User: The target is a bacterial 2-amino-4-hydroxy-6-hydroxymethyldihydropteridine pyrophosphokinase: MVRKILNGIYCYIGIGSNLGDALQNCRDAVYRLSQIRATQLTGVSSFYKSEPVGIENQDWFVNAVVEIKTGLTPNELLHALQSIENAMGRKREIKGGPRIIDLDLLFYGQDIIDEPDLQVPHPEIHKRRFVLEPLNEVASYFIHPVFGVSVRGLKDRLNDRKIVEYLSPSLFQNVKQDGRVPGKNNYTGQSR

The starting minibinder is: MSKAFRLYLKSLEEGDGTELYDYLRDDLGLSARQAFRVAIRVAKNPPEDSEVIESYIDRIAAED

This is the structural model for those sequences.
């Protein structure tokens, strides 16, 4: 059972897969994210399928966003995400093959980080419907620390016409929904 | 007044910095990292005029 973290930073992680059983890969990734040390899973969006960009005949993606509360530093969290990607890639692929899961650090609280291998917030959130649709489920009122626009505002202004469709609910969403009163959550306190 | 500065001023009025970012990416051809770094610099050090924001753009474009 996931332990609650009393002190920590709310972060948002993008999840994507278009190889093999993409939905199951995303569900497995949610579970693995819940197991990161010093980290509590606090929100999981629905899963969406999304139209691939730029490559014809590519399988559609399954996408989701999770909210976590973590005591890890940004670089510790990045390394934990990379470890999950590598572990899941090794289960399906021989070494050096394509990854079966992508994990993106979208936000680390209100921090702005610009390092050679870590940019937070992710620079292209505002252009990607497959990020904004699930992100809006868990962080609608969160203010983008660089652009000054809420996630809802970014989604409402997006002109991207790529198809992003609801696919299924999250299995871990039941824990969040059972333990929280709708409209009262500590997530909005961080998002504002 | 340069277009970058006009878009910056528009971003203040509308509370939306994405149009300036998109101009840097699409019209000026900056990489995502470069455009994001300009957006960060503008947020932390508000430019007073066109010359200042253009210097941010020029310096960051040259770093890469």
């Amino acid at each position: 059972m996931v332990r609650k973290i009393l002190n920590g930073i709310y972060c948002y992680i993008g999840i994507g897969s278009n190889l093999g059983d993409a939905l199951q890969n995303c569900r497995d990734a949610v579970y693995r994210l819940s197991q990161i040390r010093a980290t509590q899973l606090t929100g999981v969006s629905s899963f969406y399928k999304s139209e691939p960009v730029g490559i014809e005949n590519q399988d559609w993606f399954v996408n989701a966003v999770v909210e976590i509360k973590t005591g890890l530093t940004p670089n510790e969290l990045l390394h934990a995400l990379q470890s999950i990607e590598n572990a899941m890639g090794r289960k399906r692929e021989i070494k050096g093959g394509p990854r079966i899961i992508d994990l993106d650090l979208l936000f680390y609280g209100q921090d702005i980080i610009d390092e050679p291998d870590l940019q937070v917030p992710h620079p292209e959130i505002h252009k990607r419907r497959f990020v904004l649709e699930p992100l809006n489920e868990v962080a609608s009122y969160f203010i983008h620390p660089v652009f000054g626009v809420s996630v809802r505002g970014l989604k409402d202004r997006l002109n991207d016409r790529k198809i992003v469709e609801y696919l299924s609910p999250s299995l871990f969403q039941n824990v969040k929904q059972d333990g929280r009163v709708p409209g009262k959550n500590n997530y909005t306190g961080q998002s504002r | 007044m340069s277009k970058a500065f006009r878009l910056y001023l528009k971003s203040l009025e509308e509370g939306d910095g994405t149009e300036l970012y998109d101009y840097l990416r699409d019209d000026l051809g900056l990489s995502a990292r470069q455009a994001f770094r300009v957006a960060i610099r503008v947020a932390k050090n508000p430019p007073e005029d066109s010359e200042v924001i253009e210097s941010y753009i020029d310096r960051i474009a040259a770093e890469d």

Where do they meet?

Reply: All structures and binding effects here come from computation, not measurement. Residues numbered up to 64 are the binder's, and those above 100 are the target's.

The binder's loop at D16 and G17 meets F147, V149 and R157. In helix 2, T18 and Y21 lie against H126 and F147, while D22, R25 and D26 pair with the charges of E124 and K127. In helix 3, F36 and I40 cover I112, P121, P123 and V146, and R33 and R37 form salt bridges with D114.

User: What do E14Q and R33N do to target engagement?

Reply: Probably nothing noticeable, so the start remains the working design. Position 14, in helix 1, gives up only a glancing contact with R157. N33 still rests on Q119 but loses the D114 salt bridge, perhaps tolerably because R37 also serves that charge.

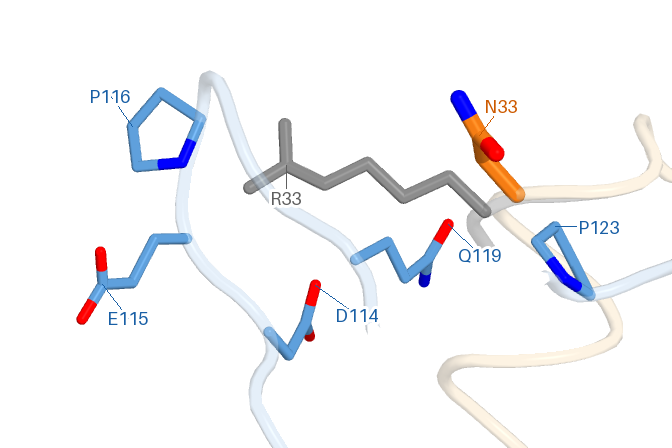
R33N near target D114 and Q119, with the old side chain gray, the new one orange and target residues blue. Each close-up shows one of several predicted models, with close polar atoms joined by dashes; the text goes by what most predictions agree on, which may be fewer bonds.

User: Evaluate the effect of A32Q and F36S on affinity.

Reply: Predicted affinity drops sharply, and the mutant has no reliable placement. A32 sits against E124, and F36 covers P121, P123 and V146. Serine may leave that nonpolar patch bare, or glutamine may crowd a tight spot.

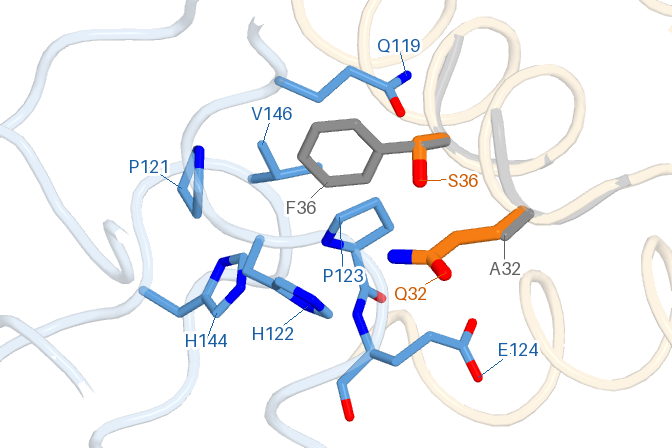
F36S and A32Q laid onto the earlier design's pose, near target P121, P123, E124 and V146.

User: How does predicted affinity change with D16A?

Reply: It rises, and this becomes the working design. Alanine still touches R157, but aspartate's salt bridge and V149 contact go, as does G17's backbone hydrogen bond with F147. These losses don't explain the gain, though they show the salt bridge is dispensable here.

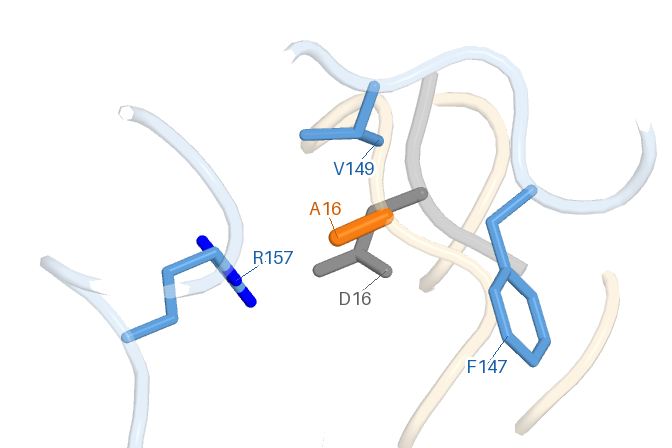
D16A beside target F147, V149 and R157.

User: Do G17S and F36L strengthen the binder's hold?

Reply: No, predicted binding is far weaker, with no trustworthy pose. G17 only skims F147, but glycine permits loop shapes that serine disfavors. Leucine offers less surface than the F36 ring, which reaches P121, P123, H144, V146 and F147. Either could be responsible.

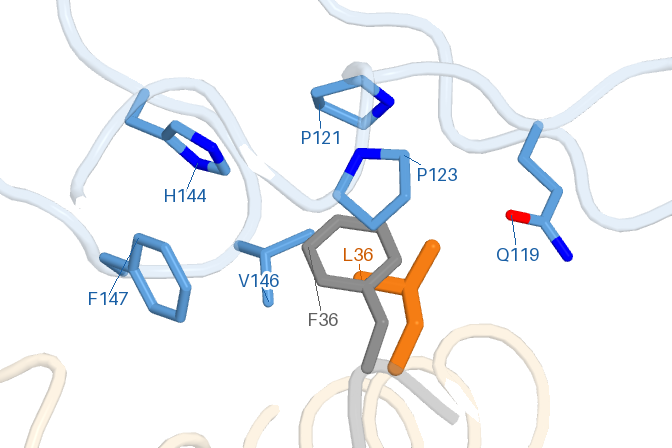
F36L among target P121, P123, H144, V146 and F147.

User: Is the A16D, G17S mutant an improvement on the working design?

Reply: No, it is a predicted step backward. D16 recovers its V149 contact and R157 salt bridge, and S17 hydrogen-bonds to F147 backbone to backbone. Undoing the helpful D16A could account for the decline, so serine's role stays unclear.

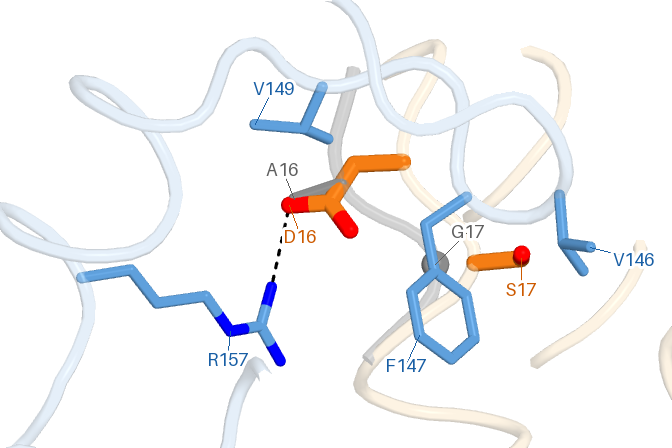
A16D and G17S near target F147, V149 and R157.

User: Predict the consequence of G15A and K44R for engagement.

Reply: Probably weaker engagement. Loop position 15 shifts from grazing F147, G148 and V149 to grazing V149 and R157, while R44 in helix 3 settles more fully on I112 than lysine does. Lost loop flexibility is a possible cause, but the contacts don't establish it.

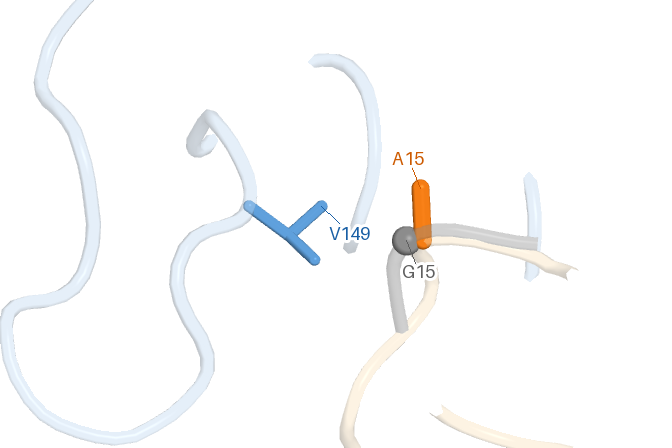
G15A beside target V149.

User: How do F36L and A43L affect affinity?

Reply: Predicted affinity increases, and the working design takes both. L36 keeps P123 and V146, trading P121, H144 and F147 for Q119. L43, further along helix 3, brushes I112 and P145 as well as V146. Y21 and A32 now reach P123, and R33 gains a backbone hydrogen bond to Q119, suggesting that the helices reseat. F36L fares badly alongside G17S, so its context seems to matter.

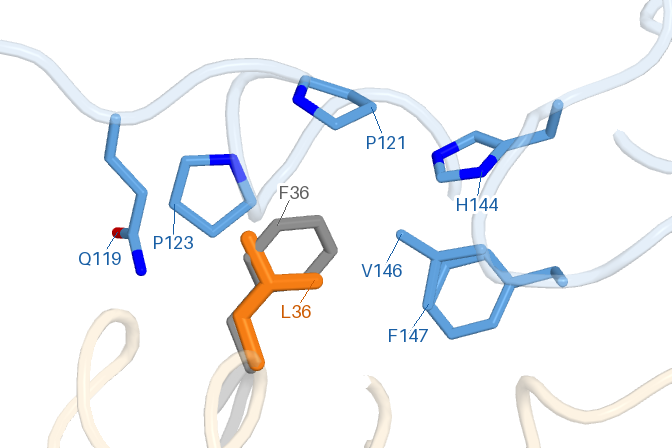
F36L near target Q119, P121, P123 and V146.

User: Describe the change in predicted affinity from R33M.

Reply: It falls steeply, leaving no dependable pose. In the working design, R33 pairs with D114, hydrogen-bonds to the E115 backbone and to Q119, and lies against P116. Methionine keeps much of the length but lacks the polar tip. Since asparagine is tolerated earlier, side-chain hydrogen bonding or the newer pose may matter more than charge alone.

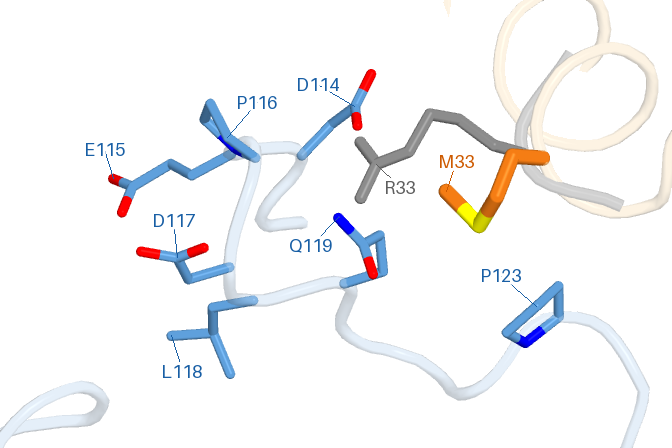
R33M near target D114, E115, P116 and Q119.

User: Does L36F with R37P tighten binding?

Reply: No, it is expected to weaken greatly. F36 adds V120 and P121 contacts, but P37 cannot form arginine's salt bridge with D114, and R33 loses its own too. Proline also disrupts helices, making it the likelier culprit, since phenylalanine serves in earlier designs.

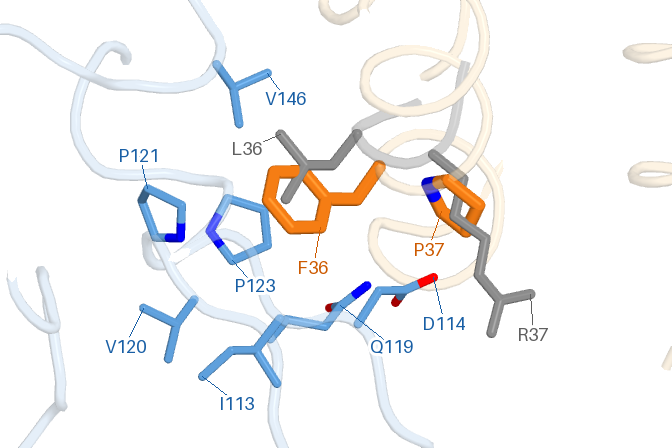
L36F and R37P near target D114, V120, P121 and P123.

User: Does the A16W, R37Q mutant beat the working design?

Reply: No, it is predicted to be far worse and has no convincing placement. Tryptophan puts a bulky ring where alanine touches R157, and glutamine removes a charge facing D114. Their effects can't be separated.

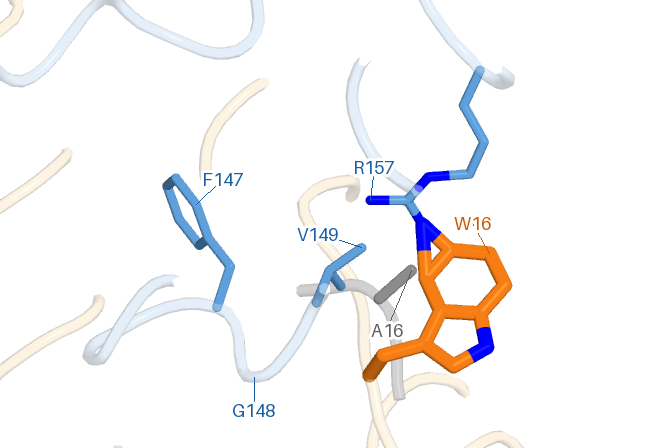
A16W near target F147, G148, V149 and R157.

User: What follows for engagement from R37Q and L43V?

Reply: Probably much weaker engagement. Q37 reaches D114 with a hydrogen bond in place of the salt bridge, and V43 skims only V146. R33 also loses its hydrogen bonds to E115 and Q119. Both R37Q mutants fare poorly, suggesting that D114 prefers a positive partner here, though neither isolates the substitution.

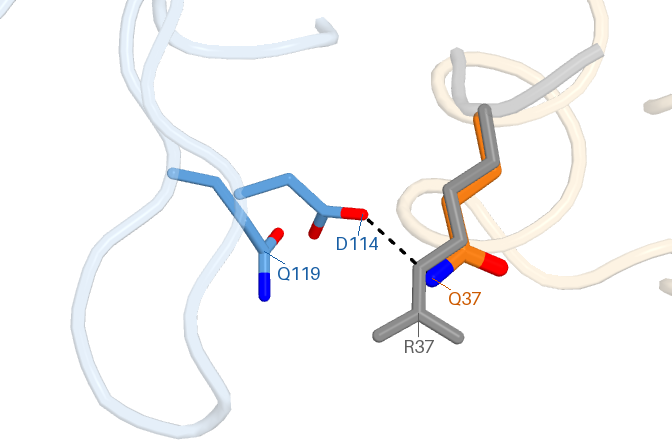
R37Q beside target D114 and Q119.

User: Assess the effect of R33Q and L43A on affinity.

Reply: Computed affinity decreases heavily, and no credible pose emerges. Glutamine is polar but shorter than arginine and uncharged, so it may not span D114, E115 and Q119. Alanine also withdraws leucine's light contact around I112 and P145, which could contribute.

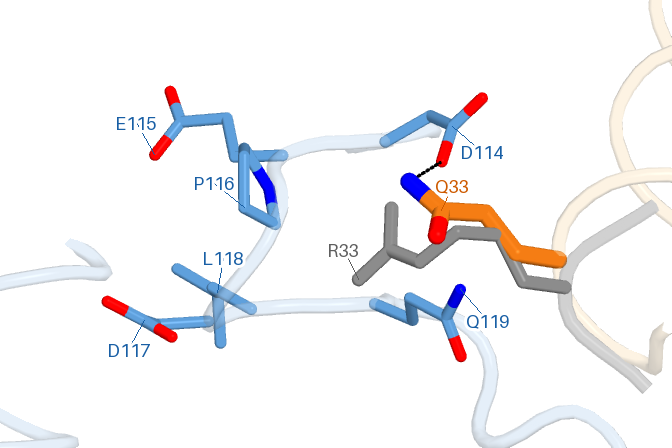
R33Q near target D114, E115, P116 and Q119.

User: Where does predicted affinity go with L36T?

Reply: Far down. Threonine keeps V146 but loses Q119 and P123, and Y21 loses its hydrogen bonds to P123 and E124. This lone substitution suggests that a short, polar side chain underfills the patch and unsettles helix 2 as well.

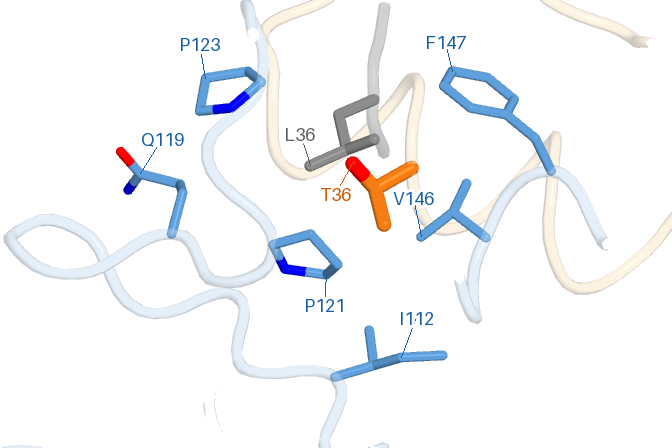
L36T near target Q119, P123 and V146.

User: Do L24V and K44R make the binder hold more firmly?

Reply: Yes, predicted binding strengthens, and both join the working design. Unlike lysine, R44 lies steadily against I112, and it hydrogen-bonds to that residue's backbone. G17 regains its bond with F147, although Y21 loses its E124 hydrogen bond. Position 24, in helix 2, has no lasting target contact either way, so any effect is presumably indirect. K44R also appears in the weaker G15A mutant, so it can't take sole credit.

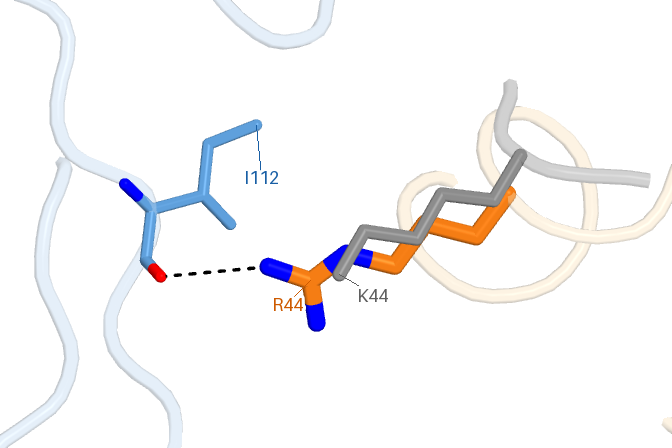
K44R beside target I112.

User: Is R33H with L36W a step up?

Reply: No, it is a large predicted step down. H33 hydrogen-bonds to D114 but loses the bonds to E115 and Q119. W36 adds V120, P121 and H144, yet A32 leaves P123, I40 leaves V146 and G17 loses its F147 bond. The large ring may be prying its neighbors away, though histidine could share the blame.

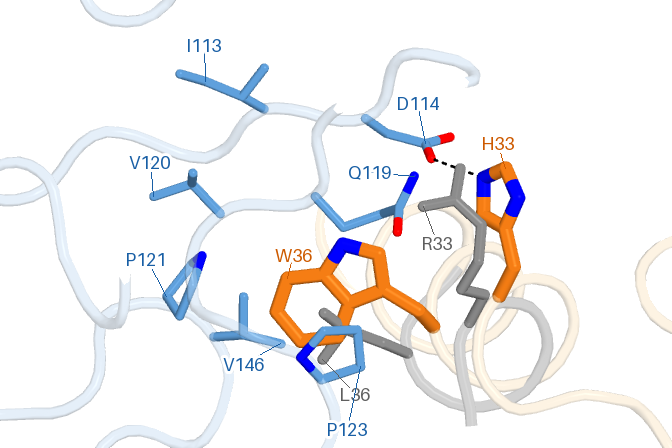
L36W and R33H near target D114, Q119, P121 and V146.

User: Predict how G17I and L36Q alter engagement.

Reply: It probably weakens greatly. I17 leans on F147 but loses the backbone hydrogen bond. Q36 bonds to the P121 backbone and keeps P123 while abandoning Q119 and V146, and R33 and R44 lose hydrogen bonds. One new polar contact seems poor compensation for nonpolar cover.

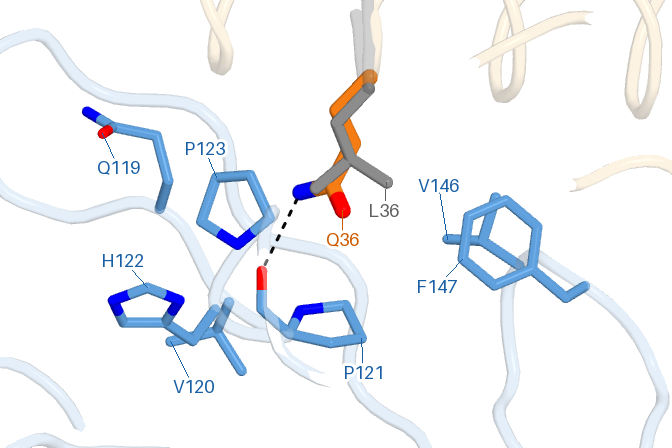
L36Q near target Q119, P121, P123 and V146.

User: What is the effect of I40K and L43P on affinity?

Reply: Modelled affinity decreases drastically, without a reliable pose. Lysine brings a charge to where I40 covers the nonpolar I112 and V146, and proline probably distorts helix 3. Either might suffice.

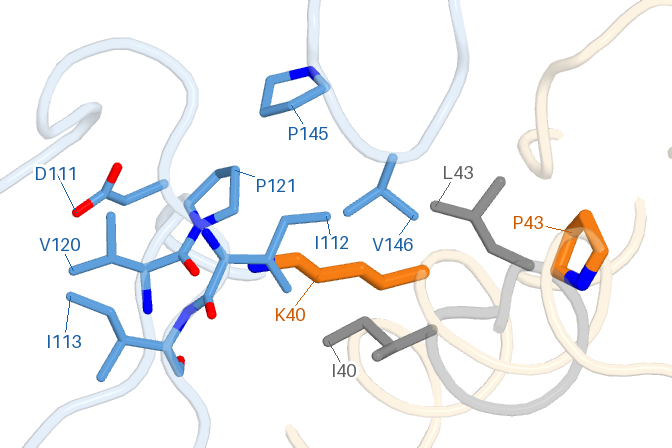
I40K and L43P laid onto the earlier design's pose, near target I112, P145 and V146.

User: Describe what A16M and L36V do to predicted affinity.

Reply: It falls a long way. Position 16 moves from G148 to F147, V36 keeps Q119 and P123 but misses V146, and D22 loses its hydrogen bond to H126. Valine may be too short despite being nonpolar, although methionine's part is unresolved.

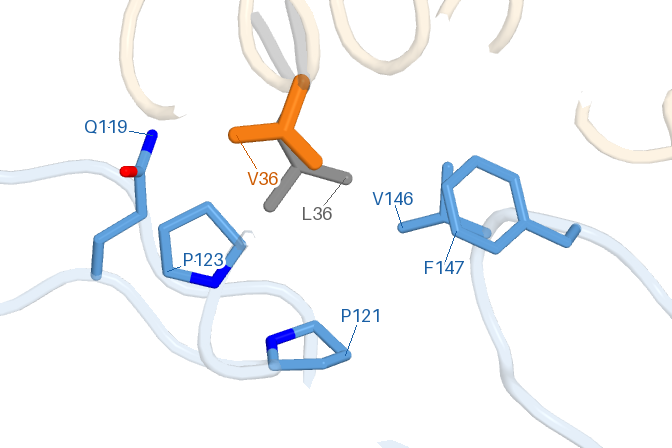
L36V near target Q119, P123 and V146.

User: Which design is best overall?

Reply: The one carrying D16A, L24V, F36L, A43L and K44R. It is predicted to bind far better than the start, with a confidently modelled interface.

Its sequence is: MSKAFRLYLKSLEEGAGTELYDYVRDDLGLSARQALRVAIRVLRNPPEDSEVIESYIDRIAAED

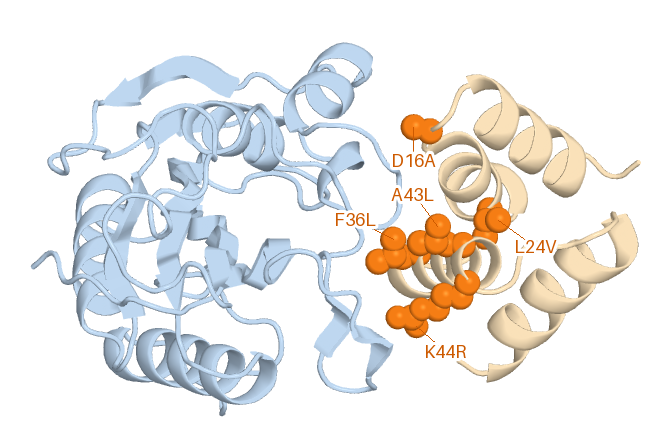
The final complex, target pale blue and binder pale orange, with side chains that differ from the start as orange spheres.

User: What does this target want from a binder?

Reply: The predictions favor a medium-sized nonpolar side chain at binder position 36, over target P123 and V146. Leucine serves in the best design and phenylalanine in earlier ones, with I40 covering I112 and V146 and L43 at the edge. They favor arginines around that patch: R33 for E115 and Q119, R37 for D114 and, less certainly, R44 for the I112 backbone. In the loop, they prefer alanine to aspartate at 16 and retain glycine at 15 and 17.

Helix 2 keeps T18 and Y21 against H126 and F147, D22 and D26 against K127, and R25 against E124, though none is varied here.

The predictions argue against short, polar or oversized residues at 36, methionine at 33, neutralizing 37, a charge at 40, bulk in the loop and proline in helix 3. Only the threonine at 36 and methionine at 33 warnings rest on lone substitutions, so the others are less certain.